# Minibinder mutations against a Micromonospora DUF3168 protein

The target is a DUF3168 domain-containing protein from Micromonospora.

Target sequence: MTGTNVYAAKKALFDGLAALTAPGQPLEGIQVAYAFPGDVELECVYGGGVRFVHDDETAERWVVTGEVALISVYIRVNRKEPRAVAAADTRCAAIFGQIVSVLRSYPSLGGGMTVTGVTQGQGDYDQPQDETVSVLGVQVRVESQITYGAGG

Starting binder: GGLAVAVPDDDGYINIFIFVEDPDKPGSRNVFYFLFDMNNPSEEDKDRFVSVFDSVSPELSIDEFLDTAIESNDLSEEEIDFLRSLLELV

The two are predicted to dock like this:
């Protein structure tokens, strides 16, 4: 028994997304990583911080509780040209839309963990010399249950 | 300004993003995100869309919303009509 599914959910989410980067798959050519990679590519989807909440109002005492996990997902687009913020933003949104389409079609992560939605976004950009970088941050919501013990 | 991006999928859903400069954080943008089932859009999400659009309209007009959303992707006539239907609520 674990006290939270949040790290298993993050791993399953990113393993699933990474499986879709092959040719002909929805995220073809996009780098997918559990955390910010040391050698970041021009288009990257990576994991960030996690948060979870247990819902004790619906739990049977020391038997089962609901868990809502929020997993930060970042989409980073680097254009090797200056002043391309709108194009980079648009590409971030397109990649994110593809992720949502996949998760809505295949919401099960296994292990009783289910993607139930995506919440608020924040966009940031940077214009280093001769480049444009856009980062779109969102949170993926995963619901599961924590069972405190066999027969309990 | 502002920028709208519309990203439809094969199941009749459409993702809508509104990017506007955050006046309190230079170099950052507020991103307002909506997911609509075009065949049965949520009334709660439509109400939120109207509220958000009213809050950002100085930075993004109805015409700019449509122009930038249409330029960002190859939208079908049905998808464009859906965007117009949201804008009629504004």
């Amino acid at each position: 028994m674990t006290g939270t599914n949040v790290y298993a959910a993050k791993k399953a989410l990113f393993d699933g997304l990474a499986a879709l980067t092959a040719p002909g798959q929805p995220l073809e050519g996009i780098q997918v990583a559990y955390a910010f990679p040391g050698d970041v590519e021009l288009e990257c989807v990576y994991g960030g911080g996690v948060r979870f909440v247990h819902d004790d109002e619906t739990a049977e005492r020391w038997v089962v509780t609901g868990e809502v996990a929020l997993i930060s997902v970042y989409i980073r687009v680097n254009r090797k040209e200056p002043r391309a913020v709108a194009a980079a933003d648009t590409r971030c949104a397109a990649i994110f839309g593809q992720i949502v389409s996949v998760l809505r079609s295949y919401p099960s992560l296994g292990g009783g963990m289910t993607v139930t939605g995506v919440t608020q976004g924040q966009g940031d950009y940077d214009q280093p010399q001769d480049e444009t970088v856009s980062v779109l941050g969102v949170q993926v919501r995963v619901e599961s249950q924590i069972t405190y013990g066999a027969g309990g | 300004g502002g920028l709208a991006v519309a990203v439809p999928d094969d199941d009749g859903y459409i993702n809508i993003f509104i990017f506007v400069e955050d006046p309190d954080k230079p170099g950052s943008r507020n991103v307002f995100y909506f997911l609509f089932d075009m065949n049965n859009p949520s009334e709660e999400d439509k109400d939120r869309f109207v509220s958000v659009f009213d809050s950002v309209s100085p930075e993004l007009s109805i015409d700019e919303f449509l122009d930038t959303a249409i330029e960002s992707n190859d939208l079908s006539e049905e998808e464009i009509d859906f965007l117009r239907s949201l804008l009629e609520l504004v």

All structures and binding outcomes described here are computed predictions, not measurements.

## Step 1: V31L

V31, on the binder's third strand, rests against target Q122 and L136. With leucine there, the design scores far below the starting binder, which remains the current lead. The variant cannot be placed reliably on the target, so its contacts are unknown. Both side chains are hydrophobic, which suggests a problem of size or shape.

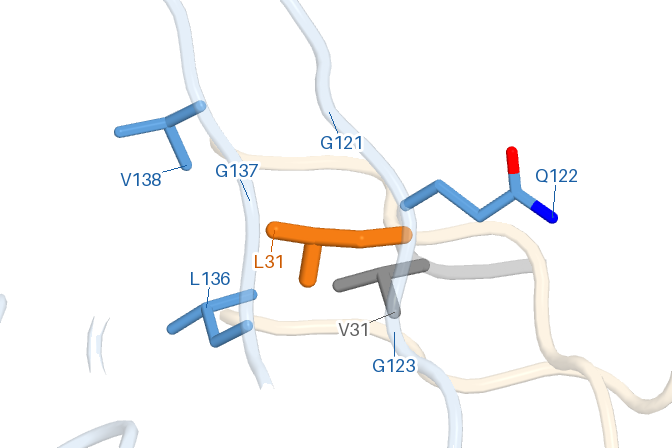
V31L near target Q122 and L136, with the old side chain in gray, the new one in orange and target residues in blue. In every panel, a dashed line is a polar contact in that particular model; the text follows the consensus of the predictions, so the two can differ.

## Step 2: D9H and D11W

Binder D9, on the first strand, and D11, in the following loop, both form salt bridges with target R104. D9 also touches target S101, and D11 hydrogen-bonds to target S105. Replacing them with histidine and tryptophan is predicted to impair binding, and the pair is dropped. No dependable binding pose emerges. Losing the negative charges beside the arginine is a plausible cause, though neither mutation is tested alone.

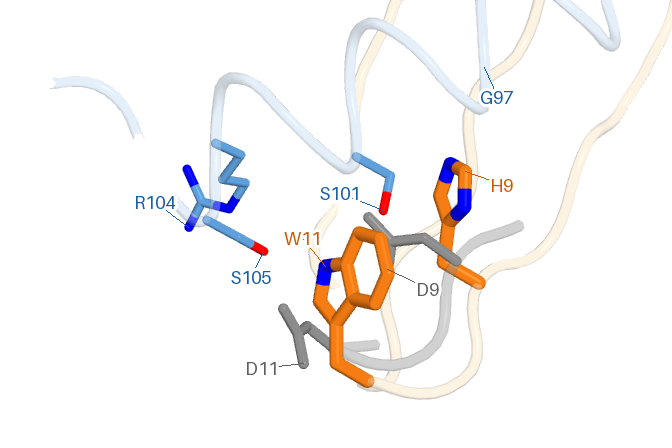
D9H and D11W beside target S101, R104 and S105.

## Step 3: G27N

G27, in the loop before the binder's third strand, shares a backbone hydrogen bond with target Y125. Computed binding goes up sharply with asparagine, and this design becomes the current lead. N27 keeps the backbone bond, adds another hydrogen bond to Y125 and packs against it, while binder S28 loses its bond to the target G123 backbone. The gain probably comes from engaging the tyrosine with a side chain, which glycine lacks.

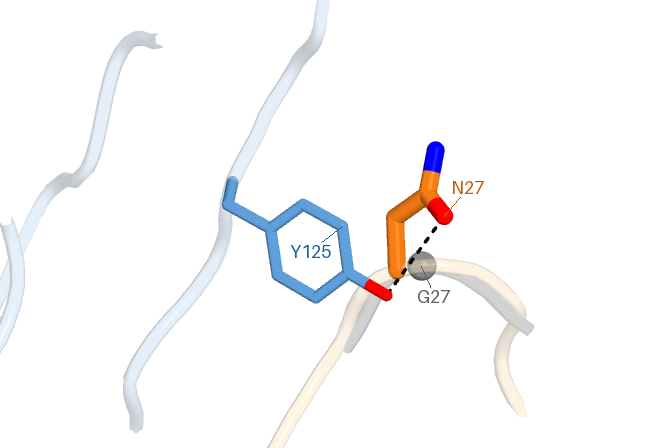
G27N next to target Y125.

## Step 4: D22L and N30H

Binder loop residue D22, which only grazes target Q122, becomes leucine. Third-strand N30, in faint contact with target G121 and Q122, becomes histidine. Predicted affinity is lower, and neither mutation is kept. L22 finds no consistent partner, H30 merely brushes target Q120 and G121, and binder S28 loses its hydrogen bond to Q122. That uncompensated loss may explain the result.

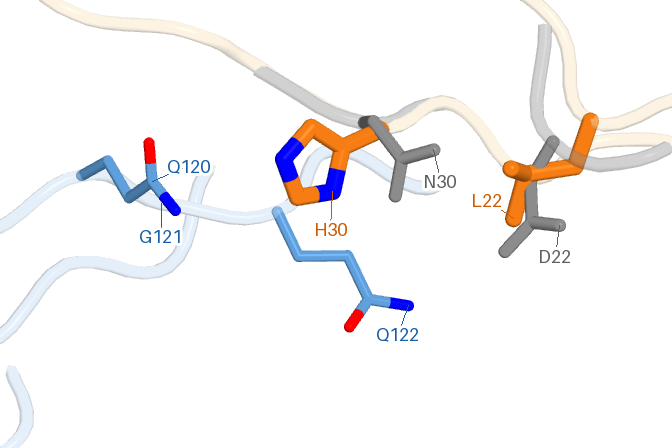
D22L and N30H with target Q120, G121 and Q122.

## Step 5: F17Y and N27H

F17, on the binder's second strand, lies against A93 and F96 of the target helix, while binder N27 engages target Y125. Changing them to tyrosine and histidine gives a design that scores far below the current lead and is set aside.

Y17 keeps its packing and hydrogen-bonds to the backbone of target A93 and G97. H27 keeps the backbone bond and packing with Y125 but lacks asparagine's extra hydrogen bond. Some contacts appear elsewhere, while binder D11 loses its salt bridge to target R104 and binder R48 its bond to target Q120. Burying a hydroxyl may be costly, or the lost bonds may matter; the two mutations cannot be separated here.

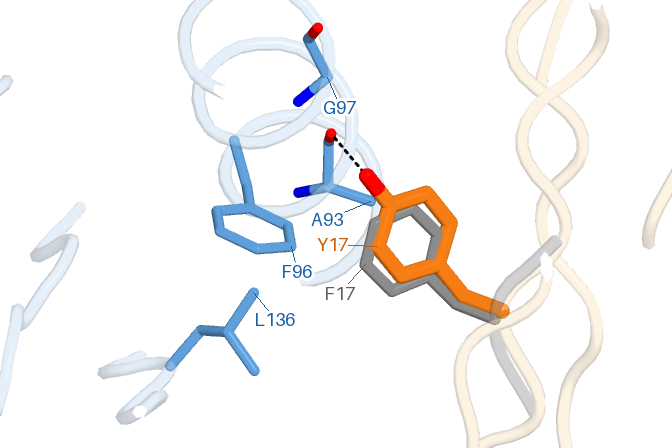
F17Y among target A93, F96, G97 and L136.

## Step 6: N15Q and R29Q

Binder N15, on the second strand, scarcely reaches target G97 and V100. Third-strand R29 forms a salt bridge with target D89, makes backbone hydrogen bonds to target Q122 and G123, and touches target Y125. Glutamine at both positions is predicted to improve binding, so both join G27N in the current lead.

Q15 packs against G97 and V100 and hydrogen-bonds to the G97 backbone. Q29 trades the salt bridge for a hydrogen bond and keeps the backbone bonds. Among other shifts, binder E21 gains a bond to target Y125 and binder D9 one to target S101, while binder V7 loosens and D11 loses its salt bridge. The longer reach of Q15 plausibly helps, but the credit belongs to the pair.

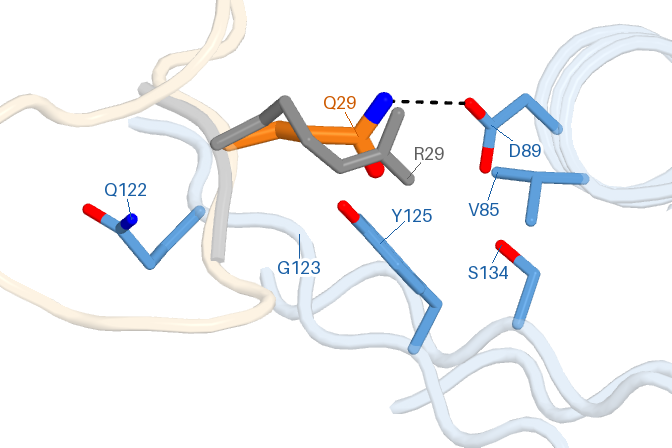
R29Q with target D89, Q122, G123 and Y125.

## Step 7: V5Q

V5, on the binder's first strand, sits against target T90 and A93. Computed binding goes down steeply with glutamine, so valine stays. The variant has no well-defined placement. A longer, polar side chain probably fits poorly where the sheet lies close to the helix.

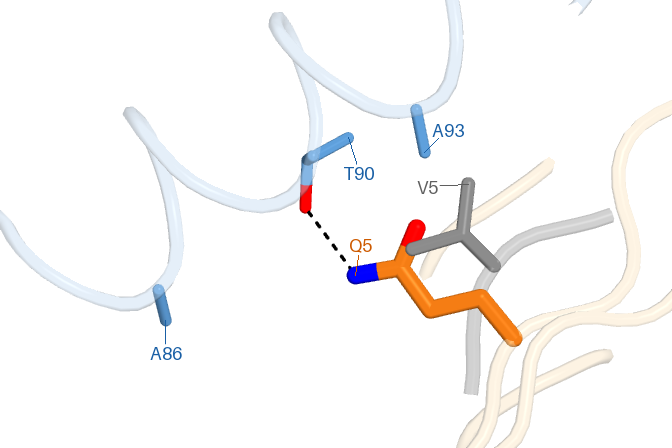
V5Q facing target A86, T90 and A93.

## Step 8: F19M

F19, on the binder's second strand, covers target D89 and A93. With methionine, predicted affinity is much lower, and the current lead stands. M19 touches D89 but not A93, binder L3 loses contact with target D89, and binder E21 lets go of target Y125. A flexible chain seems unable to replace the broad, rigid ring.

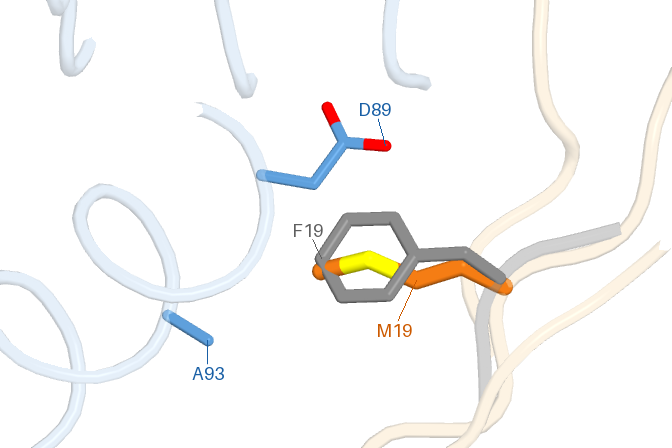
F19M beside target D89 and A93.

## Step 9: L3H

L3, early in the binder's first strand, contacts target A86 and D89. The histidine variant scores below the current lead and is discarded. H3 keeps both contacts and adds a hydrogen bond to D89, but packing is lost between binder F19 and target A93, and between binder E21 and target Y125. The new bond apparently does not repay those losses.

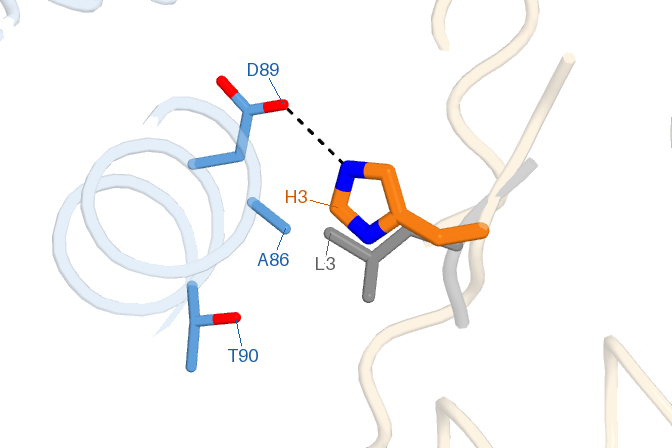
L3H near target A86, D89 and T90.

## Step 10: F19D

Aspartate replaces binder F19, the ring lying over target D89 and A93. The mutation is predicted to impair binding severely and is not retained. There is no trustworthy pose to inspect. It likely suffers both from lost hydrophobic surface and from placing a negative charge beside the target's aspartate.

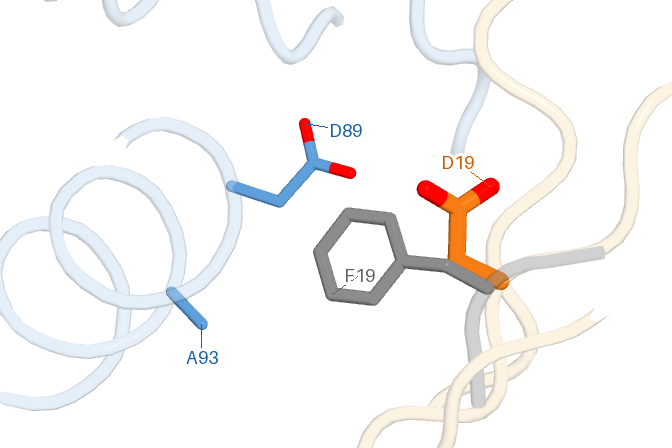
F19D laid onto the earlier design's pose, with target D89 and A93.

## Step 11: F19R

The same binder phenylalanine, next to target D89 and A93, becomes arginine. Computed binding goes far down, and F19 stays. The variant's placement is uncertain. Arginine could in principle pair with D89, so this result, alongside methionine and aspartate, suggests that the site depends on aromatic packing more than on charge.

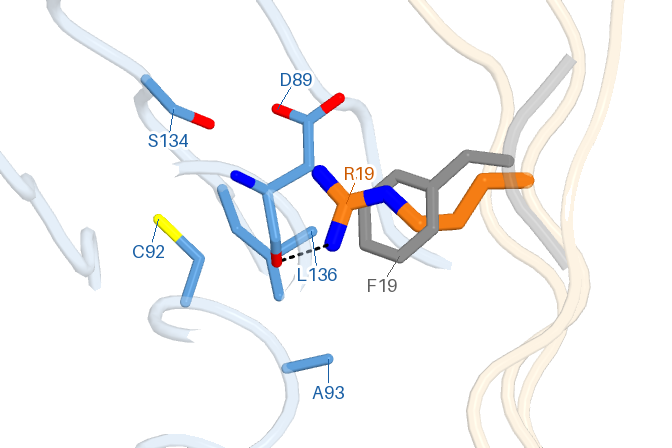
F19R with target D89, C92, A93 and L136.

## Step 12: Q29Y

Binder Q29 hydrogen-bonds to target D89, bonds through its backbone to target Q122 and G123, and packs against target G123 and Y125. Tyrosine here scores far below the current lead, which keeps glutamine. Y29 retains most of those contacts but loses the Q122 bond. Binder N27 regains a bond to Y125, yet binder E21 loses hold of that residue and binder L3 leaves D89. The bulky ring may be displacing its neighbors.

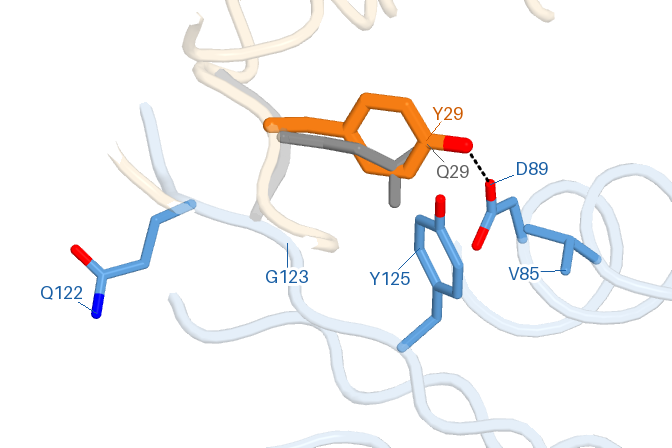
Q29Y among target D89, Q122, G123 and Y125.

## Step 13: V5H and S28H

Histidines replace binder V5, which touches target T90 and A93, and third-strand S28, which hydrogen-bonds to target D124. Predicted affinity is far lower, and both mutations are dropped. The complex has no reliable arrangement. As with V5Q, a larger polar residue at position 5 could be enough to explain this, leaving the effect of S28H unknown.

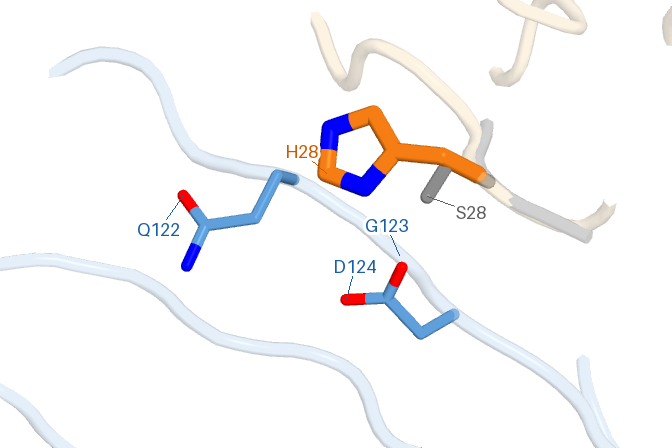
S28H alongside target Q122, G123 and D124.

## Step 14: V7R

In the current lead, first-strand V7 only skims target A93, A94 and G97. Arginine is predicted to impair binding greatly and is not carried forward. R7 packs against A94 and G97 and hydrogen-bonds to target Q98, and binder N27 gains a bond to target Y125. However, binder Q15, L3 and E21 lose contacts with target V100, D89 and Y125, respectively. Making room for arginine may shift the sheet on the helix.

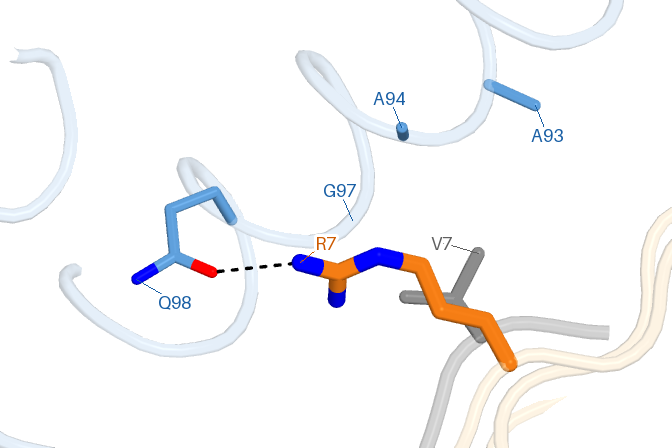
V7R facing target A93, A94, G97 and Q98.

## Step 15: L3V

Binder L3, which leans on target A86 and D89, is shortened to valine. Computed binding goes down by a wide margin, so leucine remains. V3 makes no lasting contact with the target. Reach seems to matter here, since histidine, which still spans the gap, costs less.

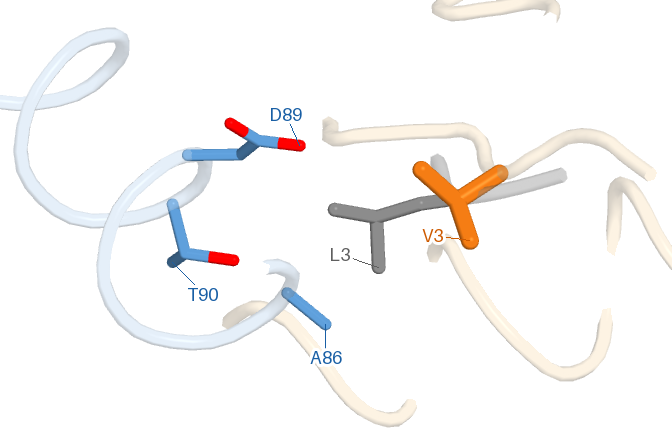
L3V near target A86, D89 and T90.

## Step 16: Q15E

Binder Q15 hydrogen-bonds to the backbone of target G97 and packs against target G97 and V100. With glutamate, predicted affinity is much lower, and the current lead is unchanged. E15 keeps only the G97 packing. Glutamine's amide can donate a hydrogen bond to a backbone carbonyl and a carboxylate cannot, which probably leaves an unsatisfied charge against the helix.

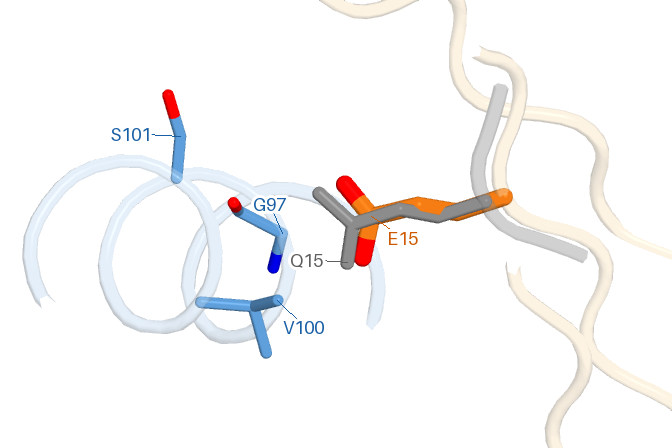
Q15E beside target G97, V100 and S101.

## Step 17: Y33F

Y33, on the binder's third strand, rests on target F96, V100 and V118. The phenylalanine variant scores above the current lead and replaces it. F33 touches the same residues, so the contacts alone do not explain the gain. Removing the hydroxyl may spare the cost of burying a polar group in a hydrophobic patch.

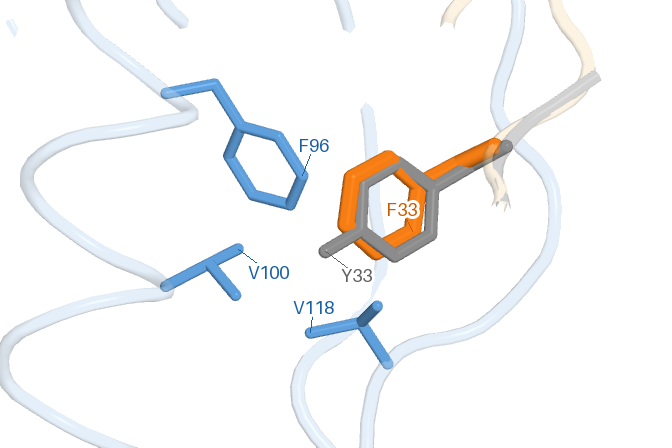
Y33F with target F96, V100 and V118.

## Final design: N15Q, G27N, R29Q and Y33F

The best design overall carries these four mutations. Its predicted affinity is far higher than the starting binder's, and its interface is modelled with confidence.

Final binder: GGLAVAVPDDDGYIQIFIFVEDPDKPNSQNVFFFLFDMNNPSEEDKDRFVSVFDSVSPELSIDEFLDTAIESNDLSEEEIDFLRSLLELV

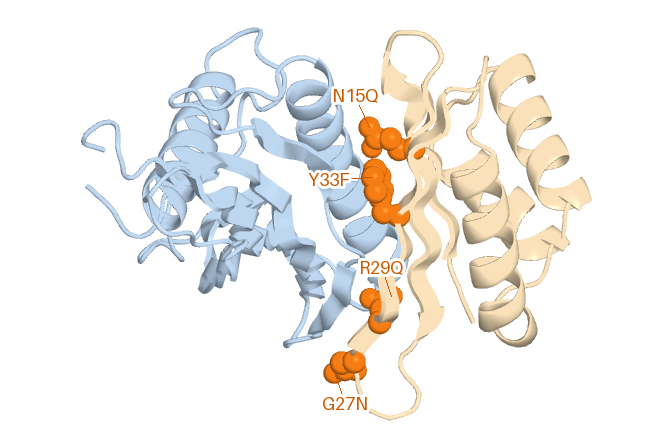
The whole final complex, with the target in pale blue, the binder in pale orange and the side chains changed by N15Q, G27N, R29Q and Y33F as orange spheres.

## What the target wants from a binder

The predictions favor a sheet with closely fitted hydrophobic side chains against the target helix. Binder L3 reaches target A86, compact V5 fits against target T90 and A93, and F17, F19 and F33 cover the surface around target A93, F96 and V100. Phenylalanine is preferred to every alternative tried at 19, and to tyrosine at 33.

Along the target strand from G121 to Y125, they favor backbone hydrogen bonds from binder positions 27, 29 and 31, with asparagine at 27 to engage Y125 and valine at 31. Glutamines at binder 15 and 29 are favored as a pair, bonding to the target G97 backbone and to target D89. Binder D9 supplies an acidic partner for target R104, though its role is not isolated.

The predictions disfavor larger side chains at binder positions 5, 7 and 31, valine or histidine at 3, tyrosine at 29, glutamate at 15 and either charge at 19. An added hydrogen bond is a poor guide by itself, since several variants gain one while losing established contacts, and their computed binding goes down.